User: The target is a helix-turn-helix transcriptional regulator from Oceanospirillales.

Target sequence: MNEPTNVQIINDNAGQPAFAVVPYSEWLKLSAHASDEALIPHEVVEIMVNKNVSLLSAWRRFKKLTQAEMGQRLNTTQAAVAQLEAVGNTPHEATLHRWANALNVSVDALRED

Starting nanobody, numbered sequentially: QVQLVESGGGSVQAGGSLRLSCAASGNTSSIYALGWFRQAPGKEREGVAALYPGSGSTYYADSVKGRFTVSLDNAKNTVYLQMNSLKPEDTALYYCAAWVLRRRGGGTFSRVYRYWGQGTQVTVSA

Backbone model:
């Protein structure tokens, strides 16, 4: 009755750990963090670098969307998309969340510093 | 975190050559990509060439393929752009850029940082 053991270890025939059984809620937390290393695909970064565009623009291009098509998803104009994704622009958090939903990606994958 | 200083710009006649240098300092071991871009008066900024130190891969815009070569001297932390067979259309302010990918505060996410140099002018006369 120390801190409860939330993980069960299943050993192989040689007595070595082979599997870990975790509570589903803990697995959800671990799975969310485990995917963070691949949040931004290398191809998105390569578009950003090679074309010298913003991370937002690189994601849109990676998803093979025109600015007009992105505007349709965001219920806005092509011109507004162009302005929002311009290099050096810092979109508001609410805007980033709308883009994340429209692109089906994590909002953290859209942040530039 | 990363400072970039371009040099090597100047004036040259069409058909000539120039070599641009971009010296990187600071936390250079974290650089994921280095690139050159340019902007001519009245034109949009465009990527010219890029180099990825980890893989050694390079990229060239179609307008410069076969004429420009990007290379890296790891010992000097310097990326070069060798520009041959220069055309008046190559006249522009040339900038070096660096991109850093890193984990946020010990977190699980990669972050993308972009650093810019001051630019160096290249002028190609007919």
């Amino acid at each position: 009755m120390n801190e409860p053991t939330n993980v069960q270890i299943i050993n192989d025939n040689a007595g070595q750990p082979a599997f870990a059984v975790v509570p589903y809620s803990e697995w959800l937390k671990l799975s969310a963090h485990a995917s963070d290393e691949a949040l931004i695909p290398h191809e998105v970064v390569e578009i950003m670098v090679n074309k010298n565009v913003s991370l937002l623009s690189a994601w849109r291009r990676f998803k093979k969307l025109t600015q007009a098509e992105m505007g349709q998803r965001l219920n806005t104009t092509q011109a507004a998309v162009a302005q929002l994704e311009a290099v050096g622009n810092t979109p508001h958090e609410a805007t980033l969340h709308r883009w994340a939903n429209a692109l089906n990606v994590s909002v953290d994958a859209l942040r530039e510093d | 975190q990363v400072q970039l200083v371009e040099s090597g710009g100047g004036s040259v006649q069409a058909g000539g050559s120039l070599r641009l240098s971009c010296a990187a300092s600071g936390n250079t071991s974290s650089i994921y990509a280095l690139g050159w871009f340019r902007q001519a008066p009245g034109k949009e900024r465009e990527g010219v060439a890029a180099l990825y130190p980890g893989s050694g891969s390079t990229y060239y815009a179609d307008s410069v393929k076969g004429r420009f070569t990007v290379s890296l001297d790891n010992a000097k932390n310097t990326v070069y752009l060798q520009m041959n067979s220069l055309k008046p259309e190559d006249t522009a302010l040339y900038y070096c850029a660096a991109w850093v990918l890193r984990r946020r505060g010990g977190g699980t996410f990669s972050r993308v940082y972009r650093y810019w140099g001051q630019g160096t002018q290249v002028t190609v006369s007919a």

All structures and binding outcomes here are computed and would need experiments to confirm them.

Binder Tyr59 touches target Asn50, and binder Phe109 touches target Leu39 and Asp108. Y59F+F109I would impair recognition. True?

Advisor: Not true; predicted recognition improves, making this the baseline. Phe59 keeps the Asn50 contact. Ile109 sits against target Ile40, His42 and Val45, with a backbone-to-backbone hydrogen bond to Ile40. That seating plausibly helps, though the two mutations aren't separated here.

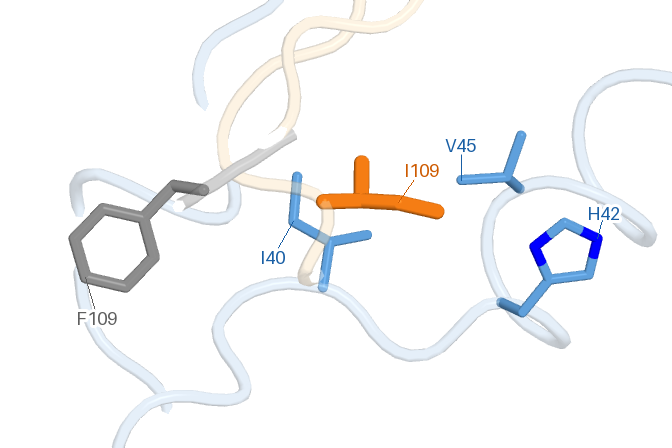
F109I near target Ile40, His42 and Val45, with the old binder overlaid on the new pose (old side chain gray, new orange, target blue). These views use one predicted model apiece and draw its polar contacts as dashes; the discussion ignores those that don't recur across predictions.

User: Binder Trp99 rests on target Met48 and Val49, while binder Arg104 grazes target Glu37. What would you anticipate from W99S+R104H?

Advisor: A steep predicted decline. The mutant has no reliable placement. Small, polar serine may leave that hydrophobic patch uncovered, but either mutation could contribute.

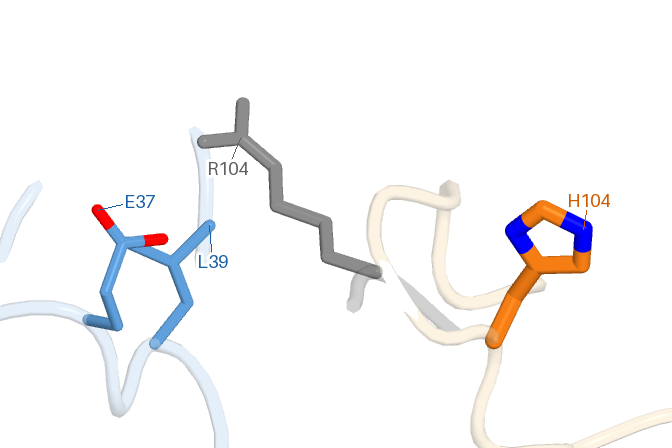
R104H overlaid on the baseline pose, near target Glu37 and Leu39.

User: Binder Tyr52 touches target Val49 and hydrogen-bonds to Asn50; binder Ile109 holds target Ile40, His42 and Val45. Say whether Y52F+I109F raises binding.

Advisor: It doesn't; predicted binding falls sharply, and no convincing complex emerges. Losing tyrosine's hydrogen-bonding hydroxyl and crowding the isoleucine's site are both possible causes.

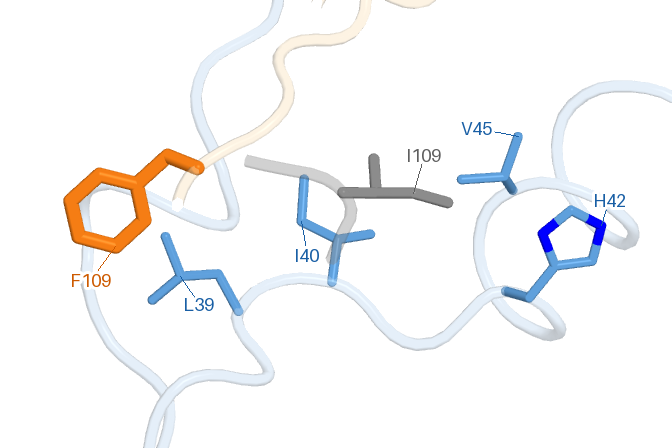
I109F overlaid on the baseline pose, near target Leu39, Ile40, His42 and Val45.

User: Binder Tyr113 lies against target Asp113. Is Y113L an upgrade?

Advisor: No, it's a predicted sideways move, so the baseline stays. Leucine touches the same aspartate, suggesting that the aromatic ring is dispensable.

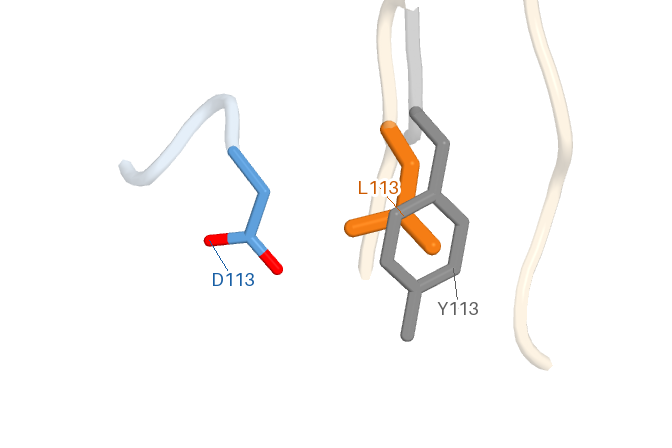
Y113L beside target Asp113.

User: At that same contact, state whether Y113K is favourable or unfavourable.

Advisor: Neither; it looks neutral in the prediction and isn't kept. Lysine touches target Asp113 without forming a salt bridge, which may be why the opposite charge adds nothing.

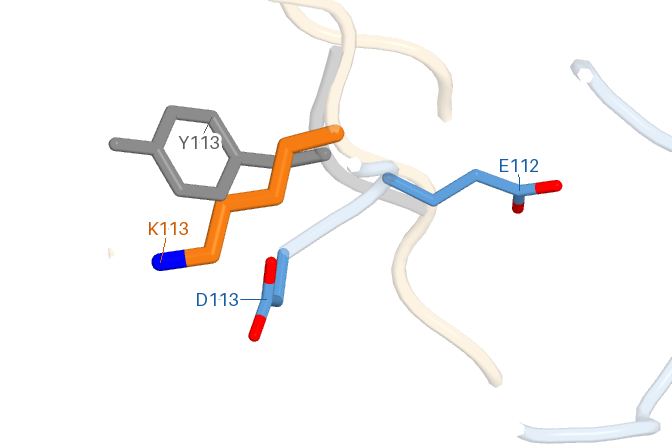
Y113K beside target Glu112 and Asp113.

User: Binder Phe59 touches target Asn50, and binder Val112 touches target Met48. Should we expect improvement from F59Y+V112I?

Advisor: No, expect a decline. Tyr59 still meets Asn50, and Ile112 adds target Ile40 and Leu55, but binder Leu101 and Ile109 lose target Val45. The extra bulk may disturb neighbouring CDR3 contacts, or the added hydroxyl may be costly.

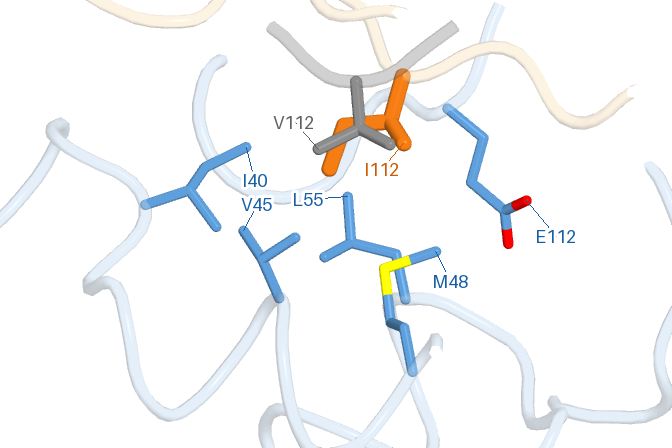
V112I among target Ile40, Val45, Met48 and Leu55.

User: Binder Thr108 contacts target Glu37 and Ala38; binder Ser110 brushes target Leu39, Ile40 and Asp108. T108M+S110V would impair recognition. True?

Advisor: Not true; modelled recognition improves, and both mutations join the baseline. Met108 meets target Leu39, Val110 meets target Glu37, and binder Arg102 and Arg104 form salt bridges with that glutamate. Hydrophobic contact and charge pairing may both contribute.

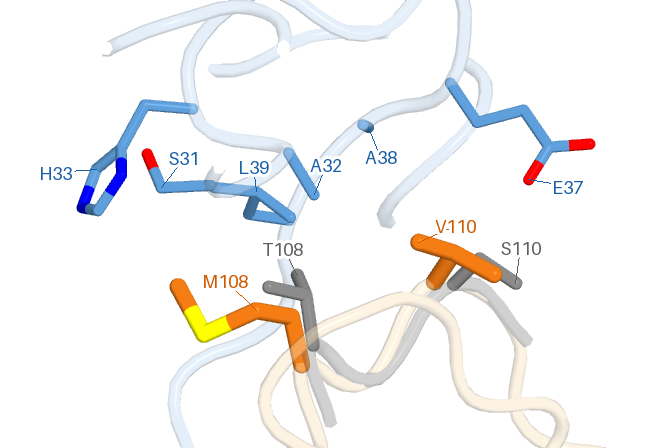
T108M+S110V near target Glu37, Ala38 and Leu39.

User: Binder Arg102 pairs with target Glu37, and binder Tyr113 touches target Asp113. What would you anticipate from R102P+Y113H?

Advisor: A large predicted decline. His113 hydrogen-bonds to the aspartate, but Pro102 makes no lasting contact, and binder Arg104's salt bridge and Val110's contact with Glu37 vanish. Proline, which removes a charge and constrains the loop, is the likelier cause, though it isn't tested alone.

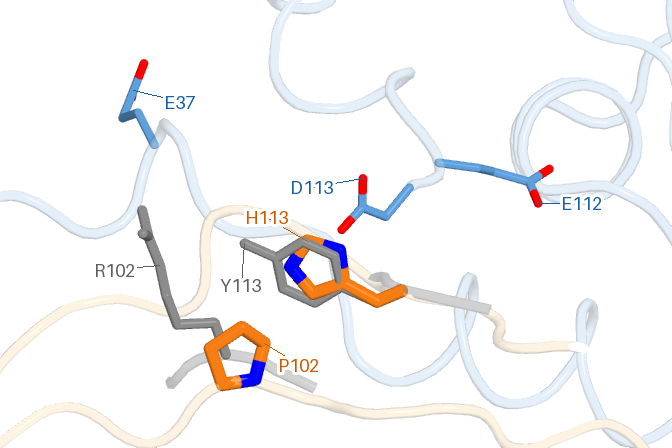
R102P+Y113H with target Glu37, Glu112 and Asp113.

User: Binder Val112 and Tyr113 touch target Met48 and Asp113, respectively. Say whether V112Y+Y113D raises binding.

Advisor: It doesn't; computed binding drops greatly. Tyr112 reaches target Ile40, Met48 and Leu55, the binder's new aspartate finds no stable partner, and the nanobody shifts. Crowding by the ring or repulsion from target Glu112 and Asp113 could be responsible.

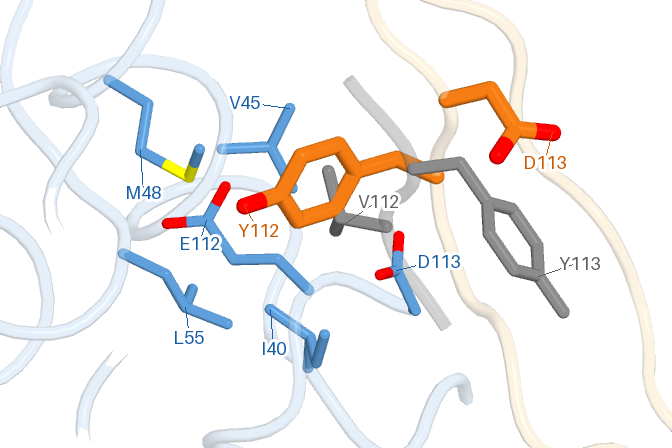
V112Y+Y113D near target Ile40, Met48, Leu55, Glu112 and Asp113.

User: Binder Trp99 covers target Met48 and Val49. Is W99V an upgrade?

Advisor: Yes, a large predicted upgrade, and the new baseline. Val99 keeps only Met48. Binder Arg114 now also reaches that methionine, while binder Arg111 touches target Arg111 and hydrogen-bonds to target Asp113's backbone. A smaller side chain that remains hydrophobic probably lets CDR3 settle more closely.

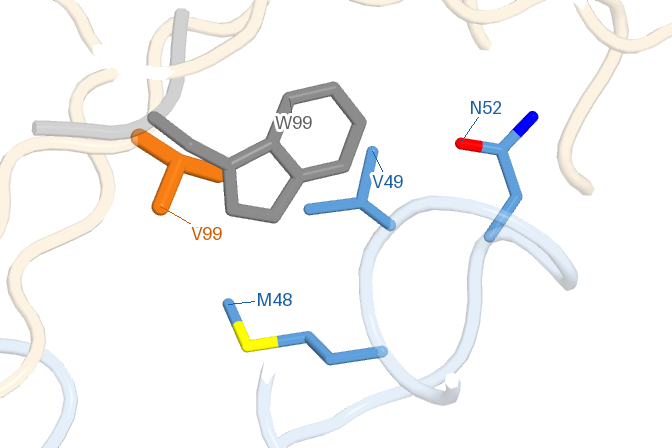
W99V near target Met48, Val49 and Asn52.

User: Binder Val112 now contacts target Ile40, Met48 and Leu55. Binder Arg114 touches target Met48, hydrogen-bonds to the backbones of Val53 and Glu112, and salt-bridges Glu112. Is V112P+R114Y favourable or unfavourable?

Advisor: Strongly unfavourable, as modelled. The binder moves, with Pro112 against target Val45 and Met48, and Tyr114 hydrogen-bonding to Met48's backbone. Losing arginine's polar network probably hurts, and proline may distort the loop.

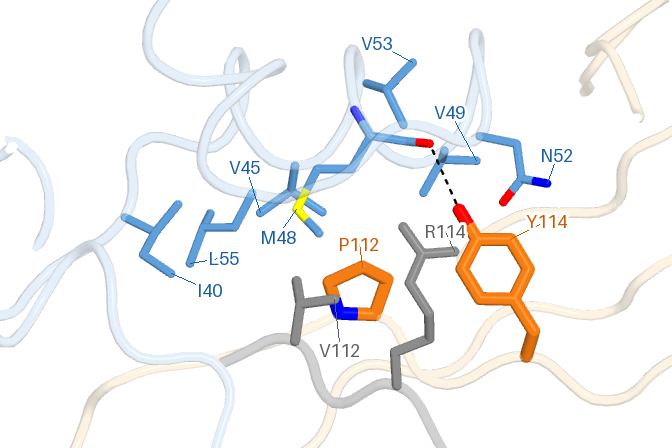
V112P+R114Y among target Ile40, Val45, Met48, Val53 and Leu55.

User: Binder Phe59 meets target Asn50; binder Ile109 meets target Ile40, His42 and Val45. Should we expect improvement from F59Y+I109Y?

Advisor: No, expect a severe decline. Tyr59 stays on Asn50. Tyr109 preserves the backbone bond to Ile40 but packs against His42 alone, and binder Phe37 and Arg45 lose target Val87. The ring may fit isoleucine's site poorly, although F59Y could also account for the loss.

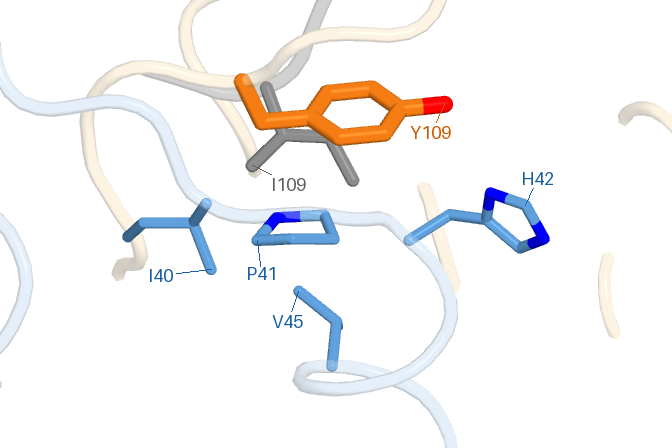
I109Y near target Ile40, Pro41, His42 and Val45.

User: Binder Ile109 occupies that same site, and binder Tyr52 touches target Val49 and bonds to Asn50. Y52I+I109R would impair recognition. True?

Advisor: True, predicted recognition suffers badly. Ile52 retains only Val49. Arg109 moves to target Leu39 and Asp108, salt-bridging the latter but approaching positively charged target Arg111. The new pairing apparently cannot replace the lost packing and hydrogen bonds.

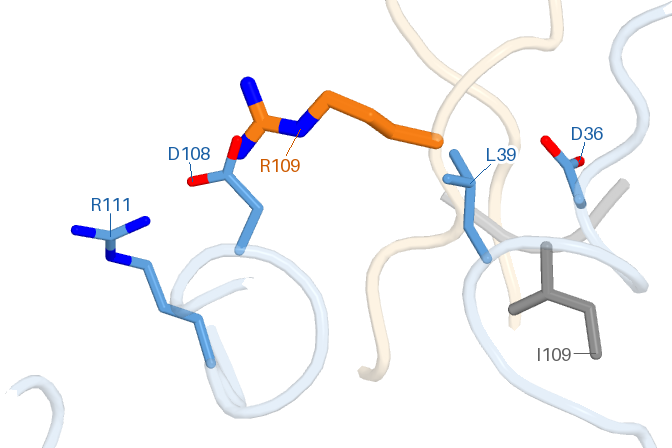
I109R near target Asp36, Leu39, Asp108 and Arg111, with the old binder overlaid on the new pose.

User: Binder Ala50 sits against target Val49. What would you anticipate from A50F?

Advisor: A major computed decline. Phe50 contacts target Asn52 instead, and binder Trp116 loses target Gly88. The space beside Val49 probably fits a methyl group but not a ring.

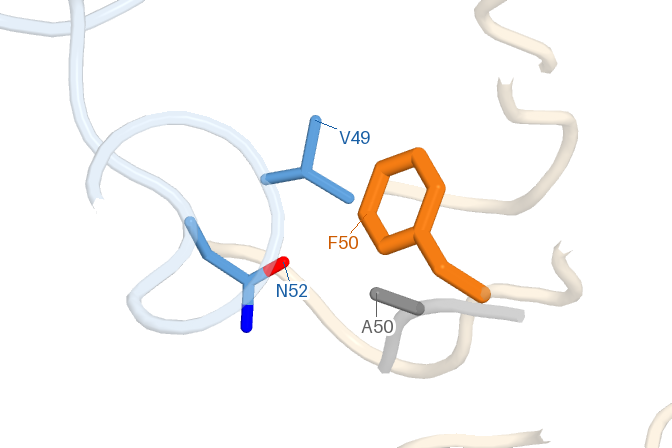
A50F beside target Val49 and Asn52.

User: Binder Phe59 rests on target Asn50. Say whether F59Y alone raises binding.

Advisor: It doesn't; predicted binding is much lower. Tyr59 still touches Asn50. Elsewhere, binder Arg111 trades its hydrogen bond to target Asp113's backbone for a salt bridge, and binder Arg114 loses its backbone bond to target Glu112. The local contacts don't explain so large a penalty for one hydroxyl.

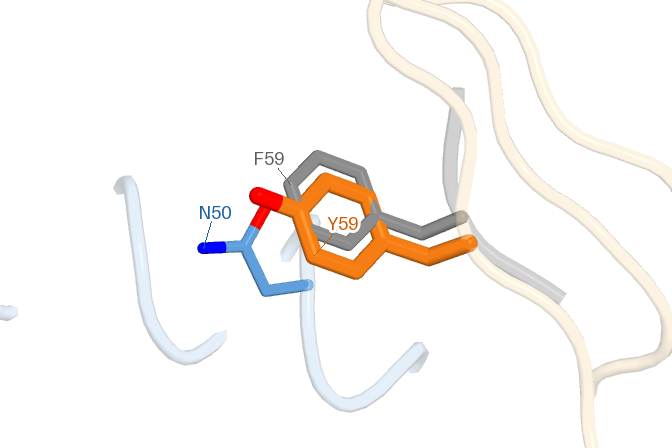
F59Y beside target Asn50.

User: Binder Val99 touches target Met48. Is V99D an upgrade?

Advisor: No, it's a large predicted downgrade, with no dependable bound arrangement. Burying a charge against methionine likely costs aspartate its water without supplying a partner.

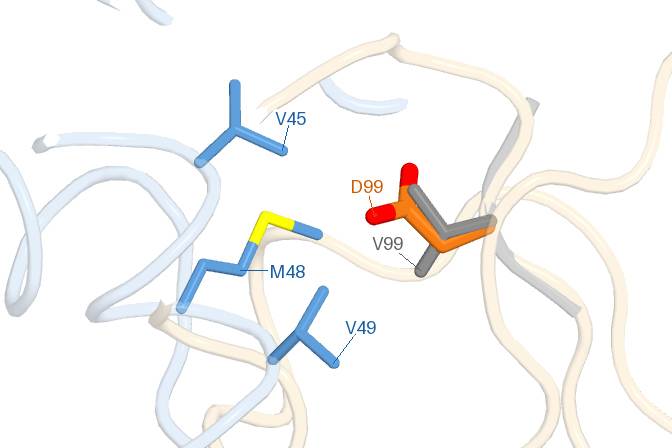
V99D overlaid on the baseline pose, near target Val45, Met48 and Val49.

User: Returning to binder Phe59 against target Asn50, is F59W favourable or unfavourable?

Advisor: Very unfavourable in the prediction. Trp59 hydrogen-bonds to Asn50's backbone and touches target Asn52, but binder Arg111 and Arg114 lose their bonds to the backbones of target Asp113 and Glu112. The larger ring may nudge the binder enough to disrupt those distant contacts.

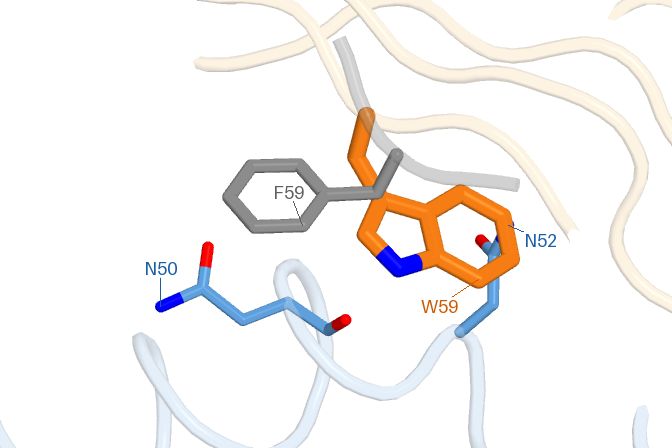
F59W beside target Asn50 and Asn52.

User: Which design is best overall?

Advisor: The mutant carrying Y59F+W99V+T108M+F109I+S110V, predicted to bind far better than the start, with a confidently modelled interface.

Its sequence: QVQLVESGGGSVQAGGSLRLSCAASGNTSSIYALGWFRQAPGKEREGVAALYPGSGSTFYADSVKGRFTVSLDNAKNTVYLQMNSLKPEDTALYYCAAVVLRRRGGGMIVRVYRYWGQGTQVTVSA

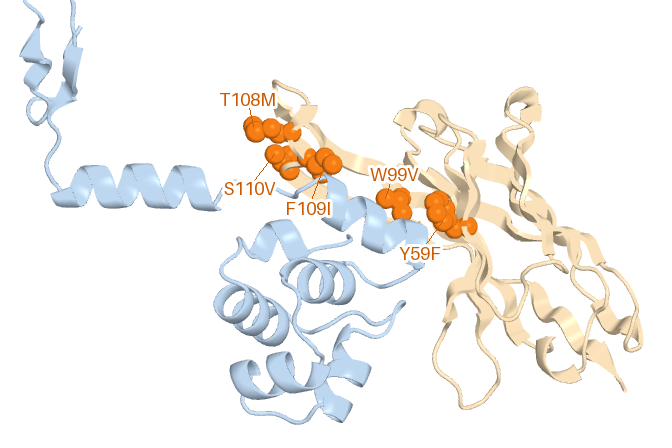
The whole final complex, with the target pale blue, the binder pale orange and side chains differing from the start as orange spheres.

User: What does this target want from a binder?

Advisor: The predictions favour compact hydrophobic side chains against target Ile40, Val45, Met48, Val49 and Leu55, supplied by binder Ala50, Val99, Ile109 and Val112. Binder Met108 and Val110, favoured as a pair, extend that coverage to target Leu39 and Ala38.

Around this core, they favour binder Tyr52 and Phe59 at target Asn50, backbone pairing with target Ile40, and arginines facing acidic groups: binder Arg102 and Arg104 toward target Glu37, and binder Arg114 toward target Glu112. Binder position 113 tolerates leucine or lysine on an earlier baseline.

They argue against aspartate at binder position 99, a ring at 50, and tyrosine or tryptophan at 59. Larger residues at 109 or 112 and prolines in CDR3 also look risky, though that evidence comes from paired mutations.